Mutating a minibinder against a NadR/Ttd14 AAA domain protein

The target is a NadR/Ttd14 AAA domain-containing protein from Flavobacteriales: MTFNKRVIITGGPGTGKSTLLNLLEKRGYHCHQEISRAVIRQQLDLGTKLLPWDDLPGFSHLVFAGQKQQYEAVVPGKWNFYDRGMPDVLAYLRKESIHEEILEDMARQYPYYPTVFLTPPWPEIYSVDEERREDLDAMHTIHDELQGVYEDLGYEVMELPRIPAEERLKMILEKLEIR

The starting binder has 73 residues in four helices: MSEEEREREENRRFSLRIFNEFIDFLLRNGVSGLTAEDVFFMLHMMFDADELRELFKDPEVRRRLREVFRRIR

The binder's first helix lies against target Arg37, Ile40, Leu44 and Trp53. Its second runs from target Pro52 and Tyr92 to the acidic Glu134 and Asp135, while its third and fourth meet the loop around target Val128. All structures and binding outcomes here are computed, with nothing measured. Each mutant is built on, and compared with, the working design, the best one so far.

The first mutation, Glu37Arg, replaces a second-helix residue that touches target Asp137 and Ala138 and hydrogen bonds to Thr141. Predicted affinity holds level, and glutamate stays. Arginine removes the like-charge pairing with Asp137 but loses the hydrogen bond, so the effects may cancel.

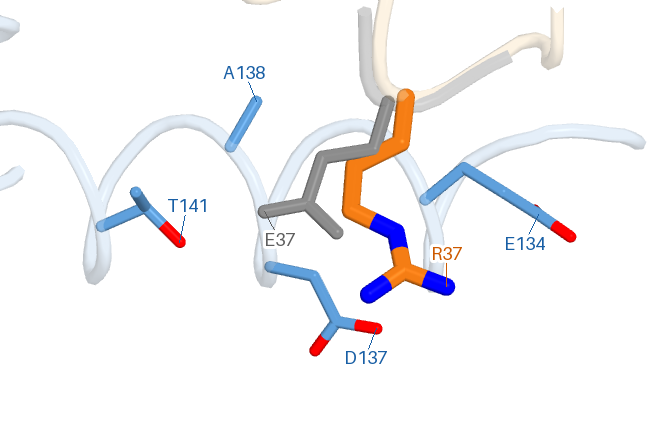
Glu37Arg near target Asp137, Ala138 and Thr141, with the old side chain gray, the new one orange and target residues blue. Each close-up shows one of several predicted models, with close polar atoms joined by dashes; the text counts only contacts that most of the models share.

Phe40Lys removes a second-helix ring resting against target Val128, Glu131, Glu134 and Asp135. The mutation is predicted to be damaging. The model cannot place this binder reliably, which suggests that the ring's broad surface matters more than a charge complementary to those acids.

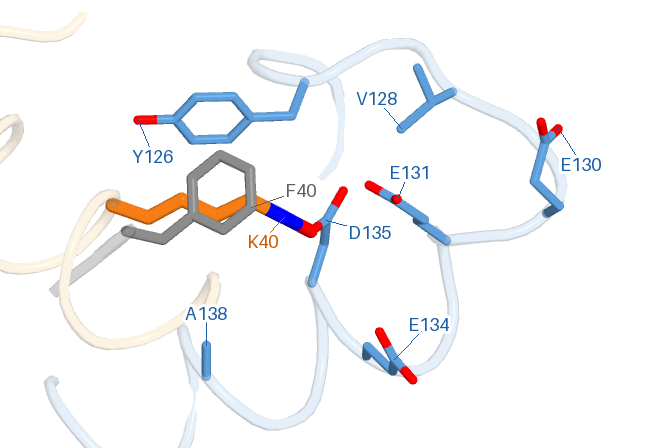
Phe40Lys among target Val128, Glu131, Glu134 and Asp135.

Ile18Met alters a first-helix residue touching target Arg37, Ile40 and Trp53. Predicted affinity rises, and this becomes the working design. Methionine touches only Ile40, but binder Phe14 now reaches target Ile40 and Leu44. An unbranched side chain may let its neighbor settle closer.

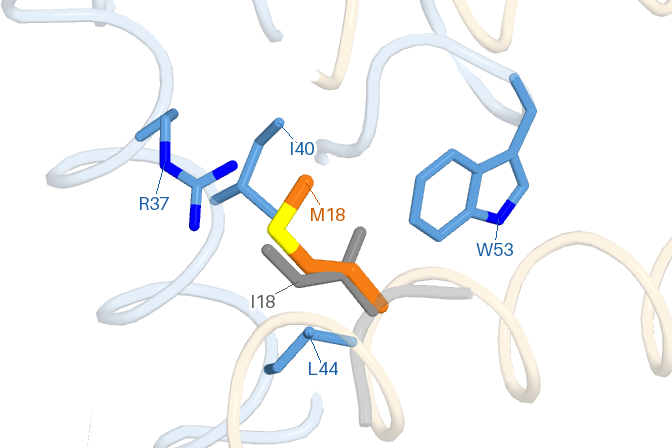
Ile18Met beside target Arg37, Ile40 and Trp53.

Phe22Tyr adds a hydroxyl to a first-helix ring lying against target Trp53. The result is a predicted gain, and tyrosine is carried forward. It keeps the same partner and shows no new hydrogen bond, so the contacts leave the gain unexplained.

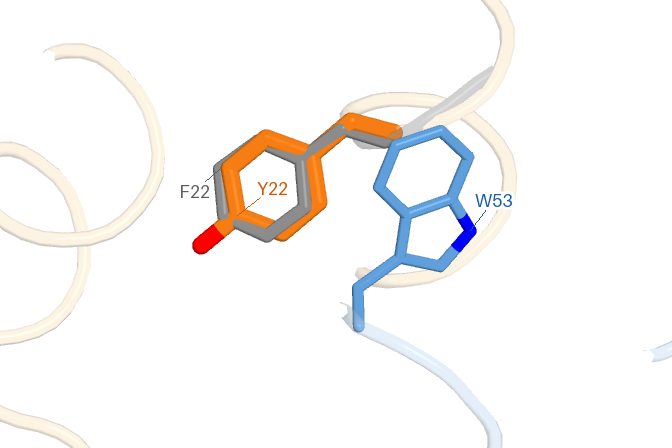
Phe22Tyr next to target Trp53.

Phe41Arg and His44Ile come together in the second helix. Phe41 sits among target Tyr92, Lys95, Thr141 and Ile142, while His44 touches Pro13, Met139 and Ile142 and hydrogen bonds to Asp135. The mutant scores below the working design. The arginine forms a salt bridge with target Glu145 but approaches the positive Lys95, and isoleucine cannot bond to Asp135. Either could be responsible.

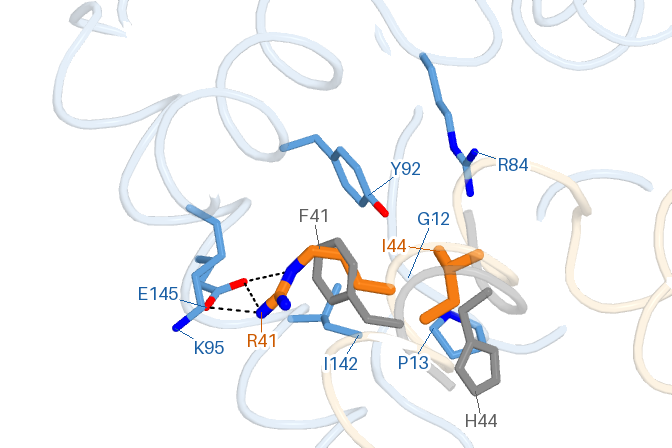
Phe41Arg and His44Ile near target Pro13, Tyr92, Lys95, Ile142 and Glu145.

Phe40Arg again replaces the ring beside target Glu131, Glu134 and Asp135. Predicted affinity falls. Arginine forms a salt bridge with Asp135 but leaves Glu131, and binder Arg73 loses its bridge to that residue. As with lysine, charge seems a poor substitute for aromatic packing.

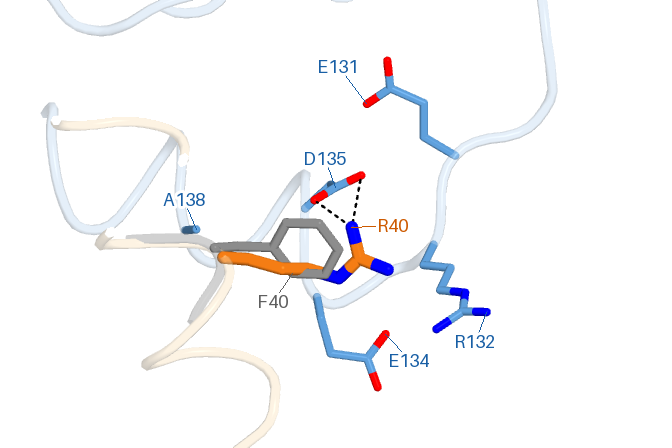
Phe40Arg near target Glu131, Glu134 and Asp135.

Ala36Leu enlarges a second-helix residue touching target Glu134, while His44Ile again removes the partner of target Asp135. The predicted loss is large. Leucine finds no new partner, and isoleucine lies against target Pro13, Ala138, Met139 and Ile142 without the hydrogen bond. That missing bond is a plausible cause, though leucine may contribute.

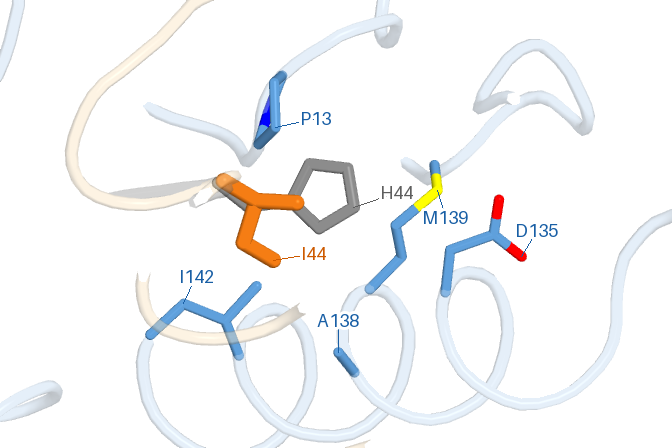
His44Ile among target Pro13, Asp135, Met139 and Ile142.

Glu37Asp shortens the acid bonded to target Thr141, and Phe56Ile replaces a third-helix ring touching target Ser127. This mutant is less likely to bind, by the model. Aspartate trades Thr141 for a salt bridge to target Lys95 and a bond to the Ala138 backbone, while isoleucine shifts to Val128. Binder His44 and Arg73 lose contacts, but neither mutation can be singled out.

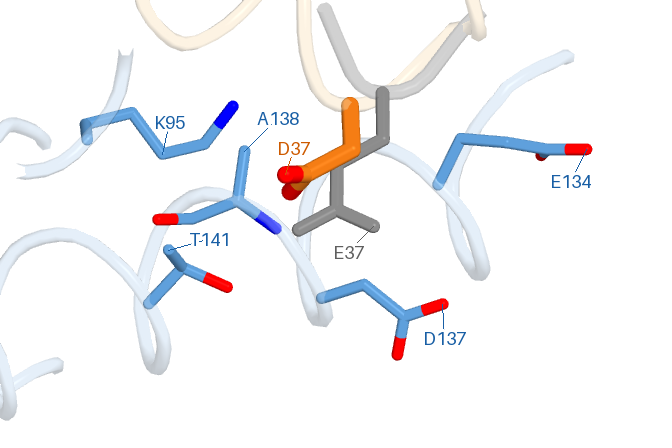
Glu37Asp near target Lys95, Ala138 and Thr141.

Met42Val changes a second-helix residue lying against target Pro52 and Trp53. It brings a predicted loss. Valine only grazes Trp53 and misses Pro52, probably because it lacks methionine's reach and flexibility.

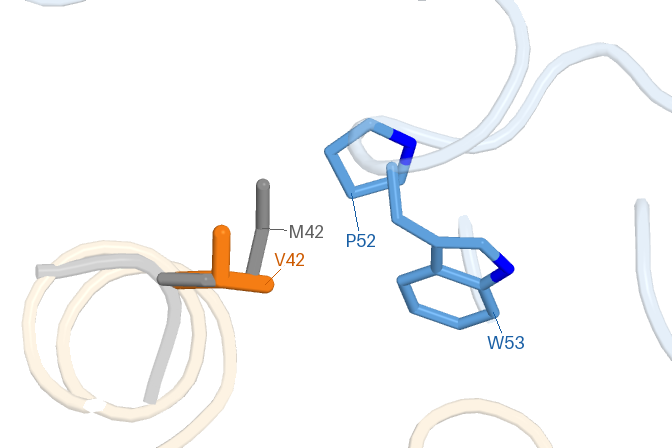
Met42Val beside target Pro52 and Trp53.

Asn11Ser, at a first-helix residue whose backbone bonds to target Arg37, is paired with Glu37Arg beside target Asp137 and Thr141. Both are predicted to be tolerated, though the working design stands. Serine makes no lasting contact and arginine again drops the Thr141 bond, so neither hydrogen bond appears essential.

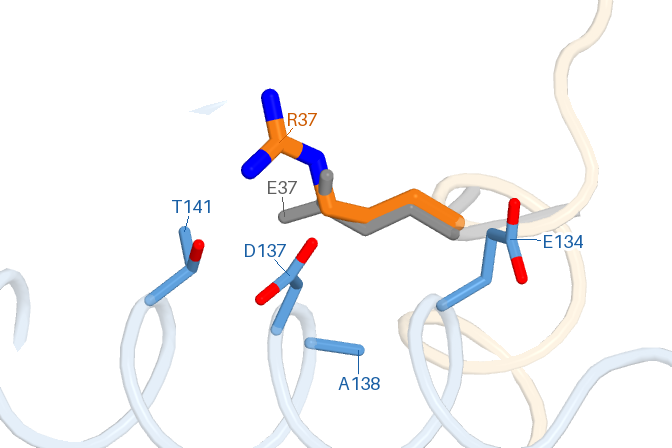
Glu37Arg beside target Asp137, Ala138 and Thr141.

Glu51Ile replaces a third-helix acid that forms a salt bridge with target Arg37, and Arg62Ala trims a fourth-helix residue with no stable target contact. Predicted affinity drops. Isoleucine hardly meets Arg37, and alanine remains clear of the target. The broken bridge is the likelier cause, although an indirect effect of alanine is possible.

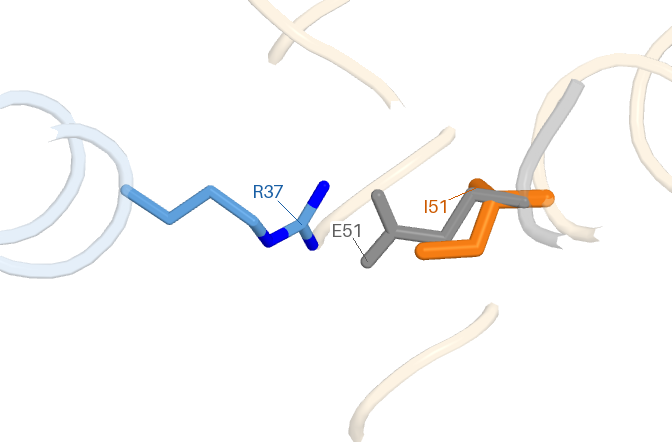
Glu51Ile next to target Arg37.

Phe25Trp enlarges a first-helix ring touching target Trp53 and Asp54. The mutant scores about level with the working design and is not kept. Tryptophan retains both partners and adds a hydrogen bond to Asp54, which may be worth little where water can compete.

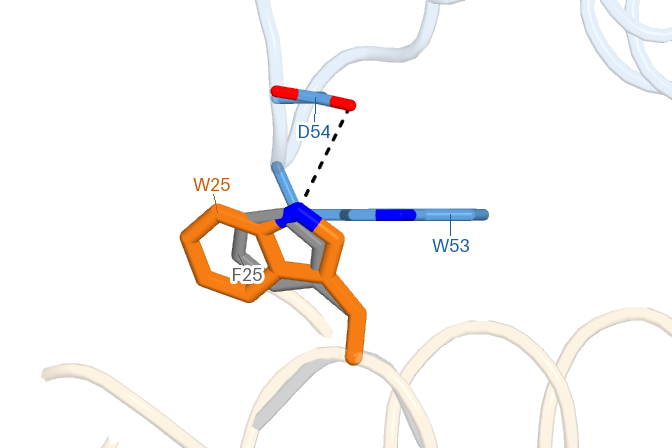
Phe25Trp against target Trp53 and Asp54.

Arg17Tyr replaces a first-helix residue that bonds to the backbone of target Leu44 and pairs with Asp45. Alongside it, Phe41Ala removes the ring between target Tyr92 and Ile142. The combination is predicted to be damaging. The binder shifts, tyrosine touches Leu44 without either polar link, and alanine offers far less surface. Both mutations plausibly cost something.

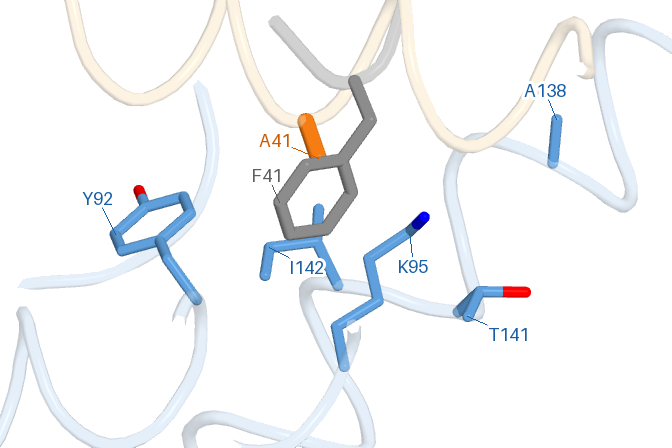
Phe41Ala among target Tyr92, Lys95 and Ile142.

Met45Leu changes a second-helix residue touching target Pro52 and Tyr92. Predicted affinity is essentially unchanged, so methionine remains. Leucine keeps both partners and adds target Phe59, suggesting that either medium-sized hydrophobic side chain fits.

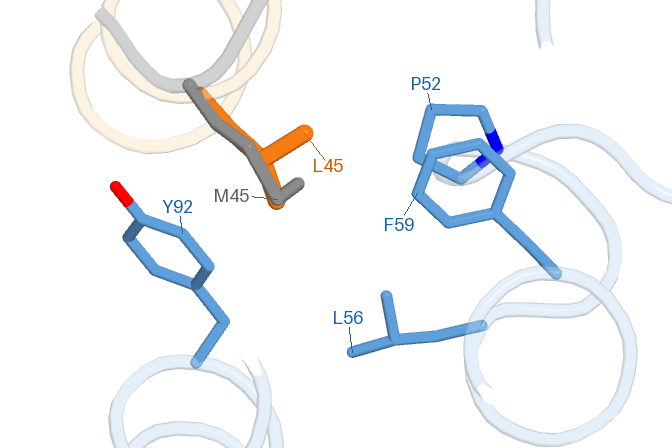
Met45Leu near target Pro52, Phe59 and Tyr92.

Glu21Asp shortens a first-helix acid touching target Leu44 and Trp53, and Met46Tyr replaces a second-helix residue touching Trp53. The mutant scores above the working design and takes its place. Aspartate gains a hydrogen bond to Trp53, while tyrosine reaches into a largely hydrophobic pocket of target Ser36, Ile40, Pro52, Phe59 and Tyr92. Filling that pocket probably helps, but the credit cannot be divided.

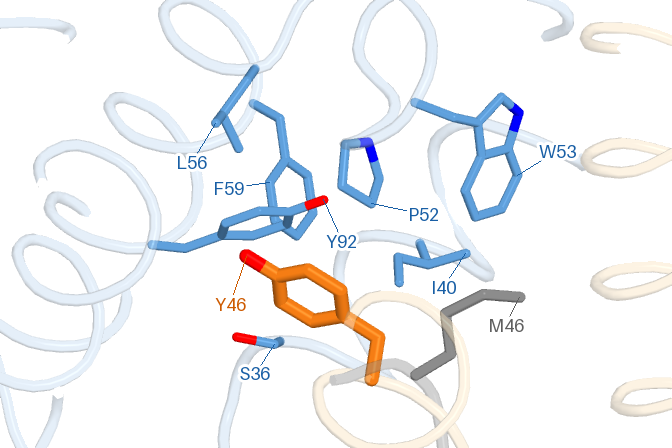
Met46Tyr among target Ser36, Ile40, Pro52, Phe59 and Tyr92.

Phe41Arg, at the ring beside target Tyr92 and Lys95, is combined with Ala49Pro, at a third-helix residue that touches target Pro13 and bonds through its backbone to Tyr126. The outcome is a predicted loss. Arginine pairs with target Glu145 but leaves Tyr92, and binder Asp38 loses its bridge to Lys95. Proline, lacking an amide hydrogen, drops the backbone bond. Either change could explain the decline.

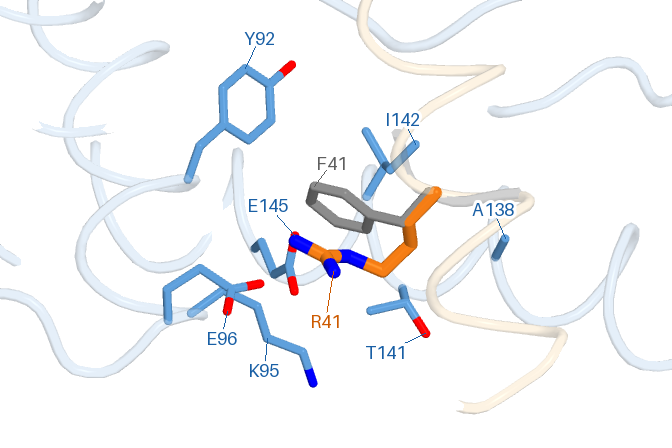
Phe41Arg near target Tyr92, Lys95 and Glu145.

Met42Phe puts a ring where methionine now touches target Pro52, Trp53 and Tyr92. By the model, binding becomes less likely. Phenylalanine misses Tyr92, and binder Asp21 loses its hold on Trp53. Together with valine, this suggests that the space suits a long, flexible side chain.

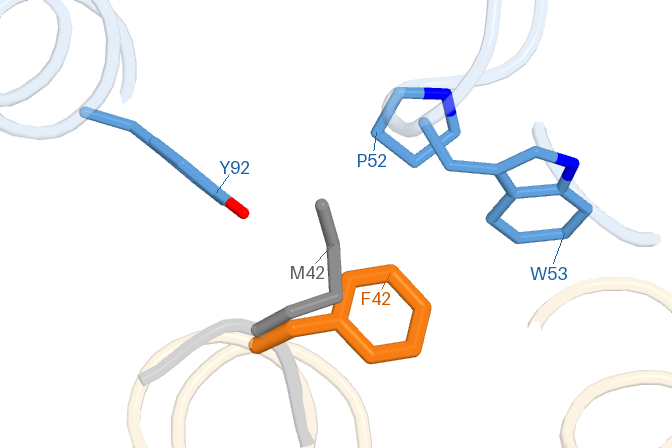
Met42Phe beside target Pro52, Trp53 and Tyr92.

The best design carries Ile18Met, Glu21Asp, Phe22Tyr and Met46Tyr, with a confidently modelled interface and a large predicted gain over the start. Its sequence is: MSEEEREREENRRFSLRMFNDYIDFLLRNGVSGLTAEDVFFMLHMYFDADELRELFKDPEVRRRLREVFRRIR

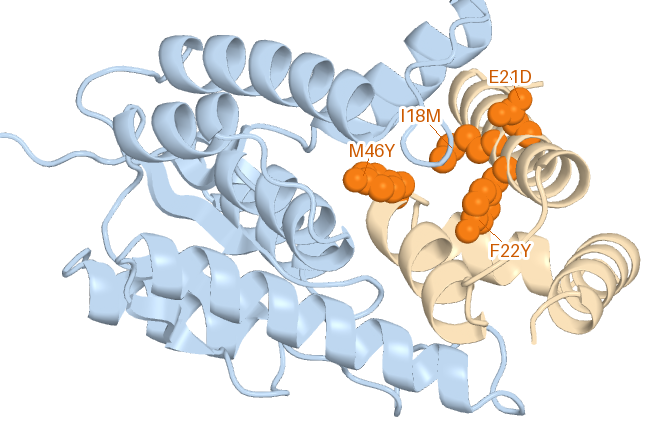
The final complex, with the target pale blue, the binder pale orange and the mutated side chains as orange spheres.

For this target, the predictions favor hydrophobic and aromatic coverage of the patch around its Ile40, Pro52, Trp53 and Tyr92. On the binder, that means methionine at 18 and 42, tyrosine at 22, and the jointly tested Tyr46 and Asp21. They also favor keeping Phe40 against the target's acidic stretch. Less certainly, because these were changed only in pairs, they favor Phe41 and the polar links from binder Arg17, His44, Ala49 and Glu51 to target Asp45, Asp135, Tyr126 and Arg37, respectively.

Binder positions 25, 37 and 45 allow some variation. The predictions argue against valine or phenylalanine at 42, and against trading Phe40, and probably Phe41, for a positive charge, even when a new salt bridge forms.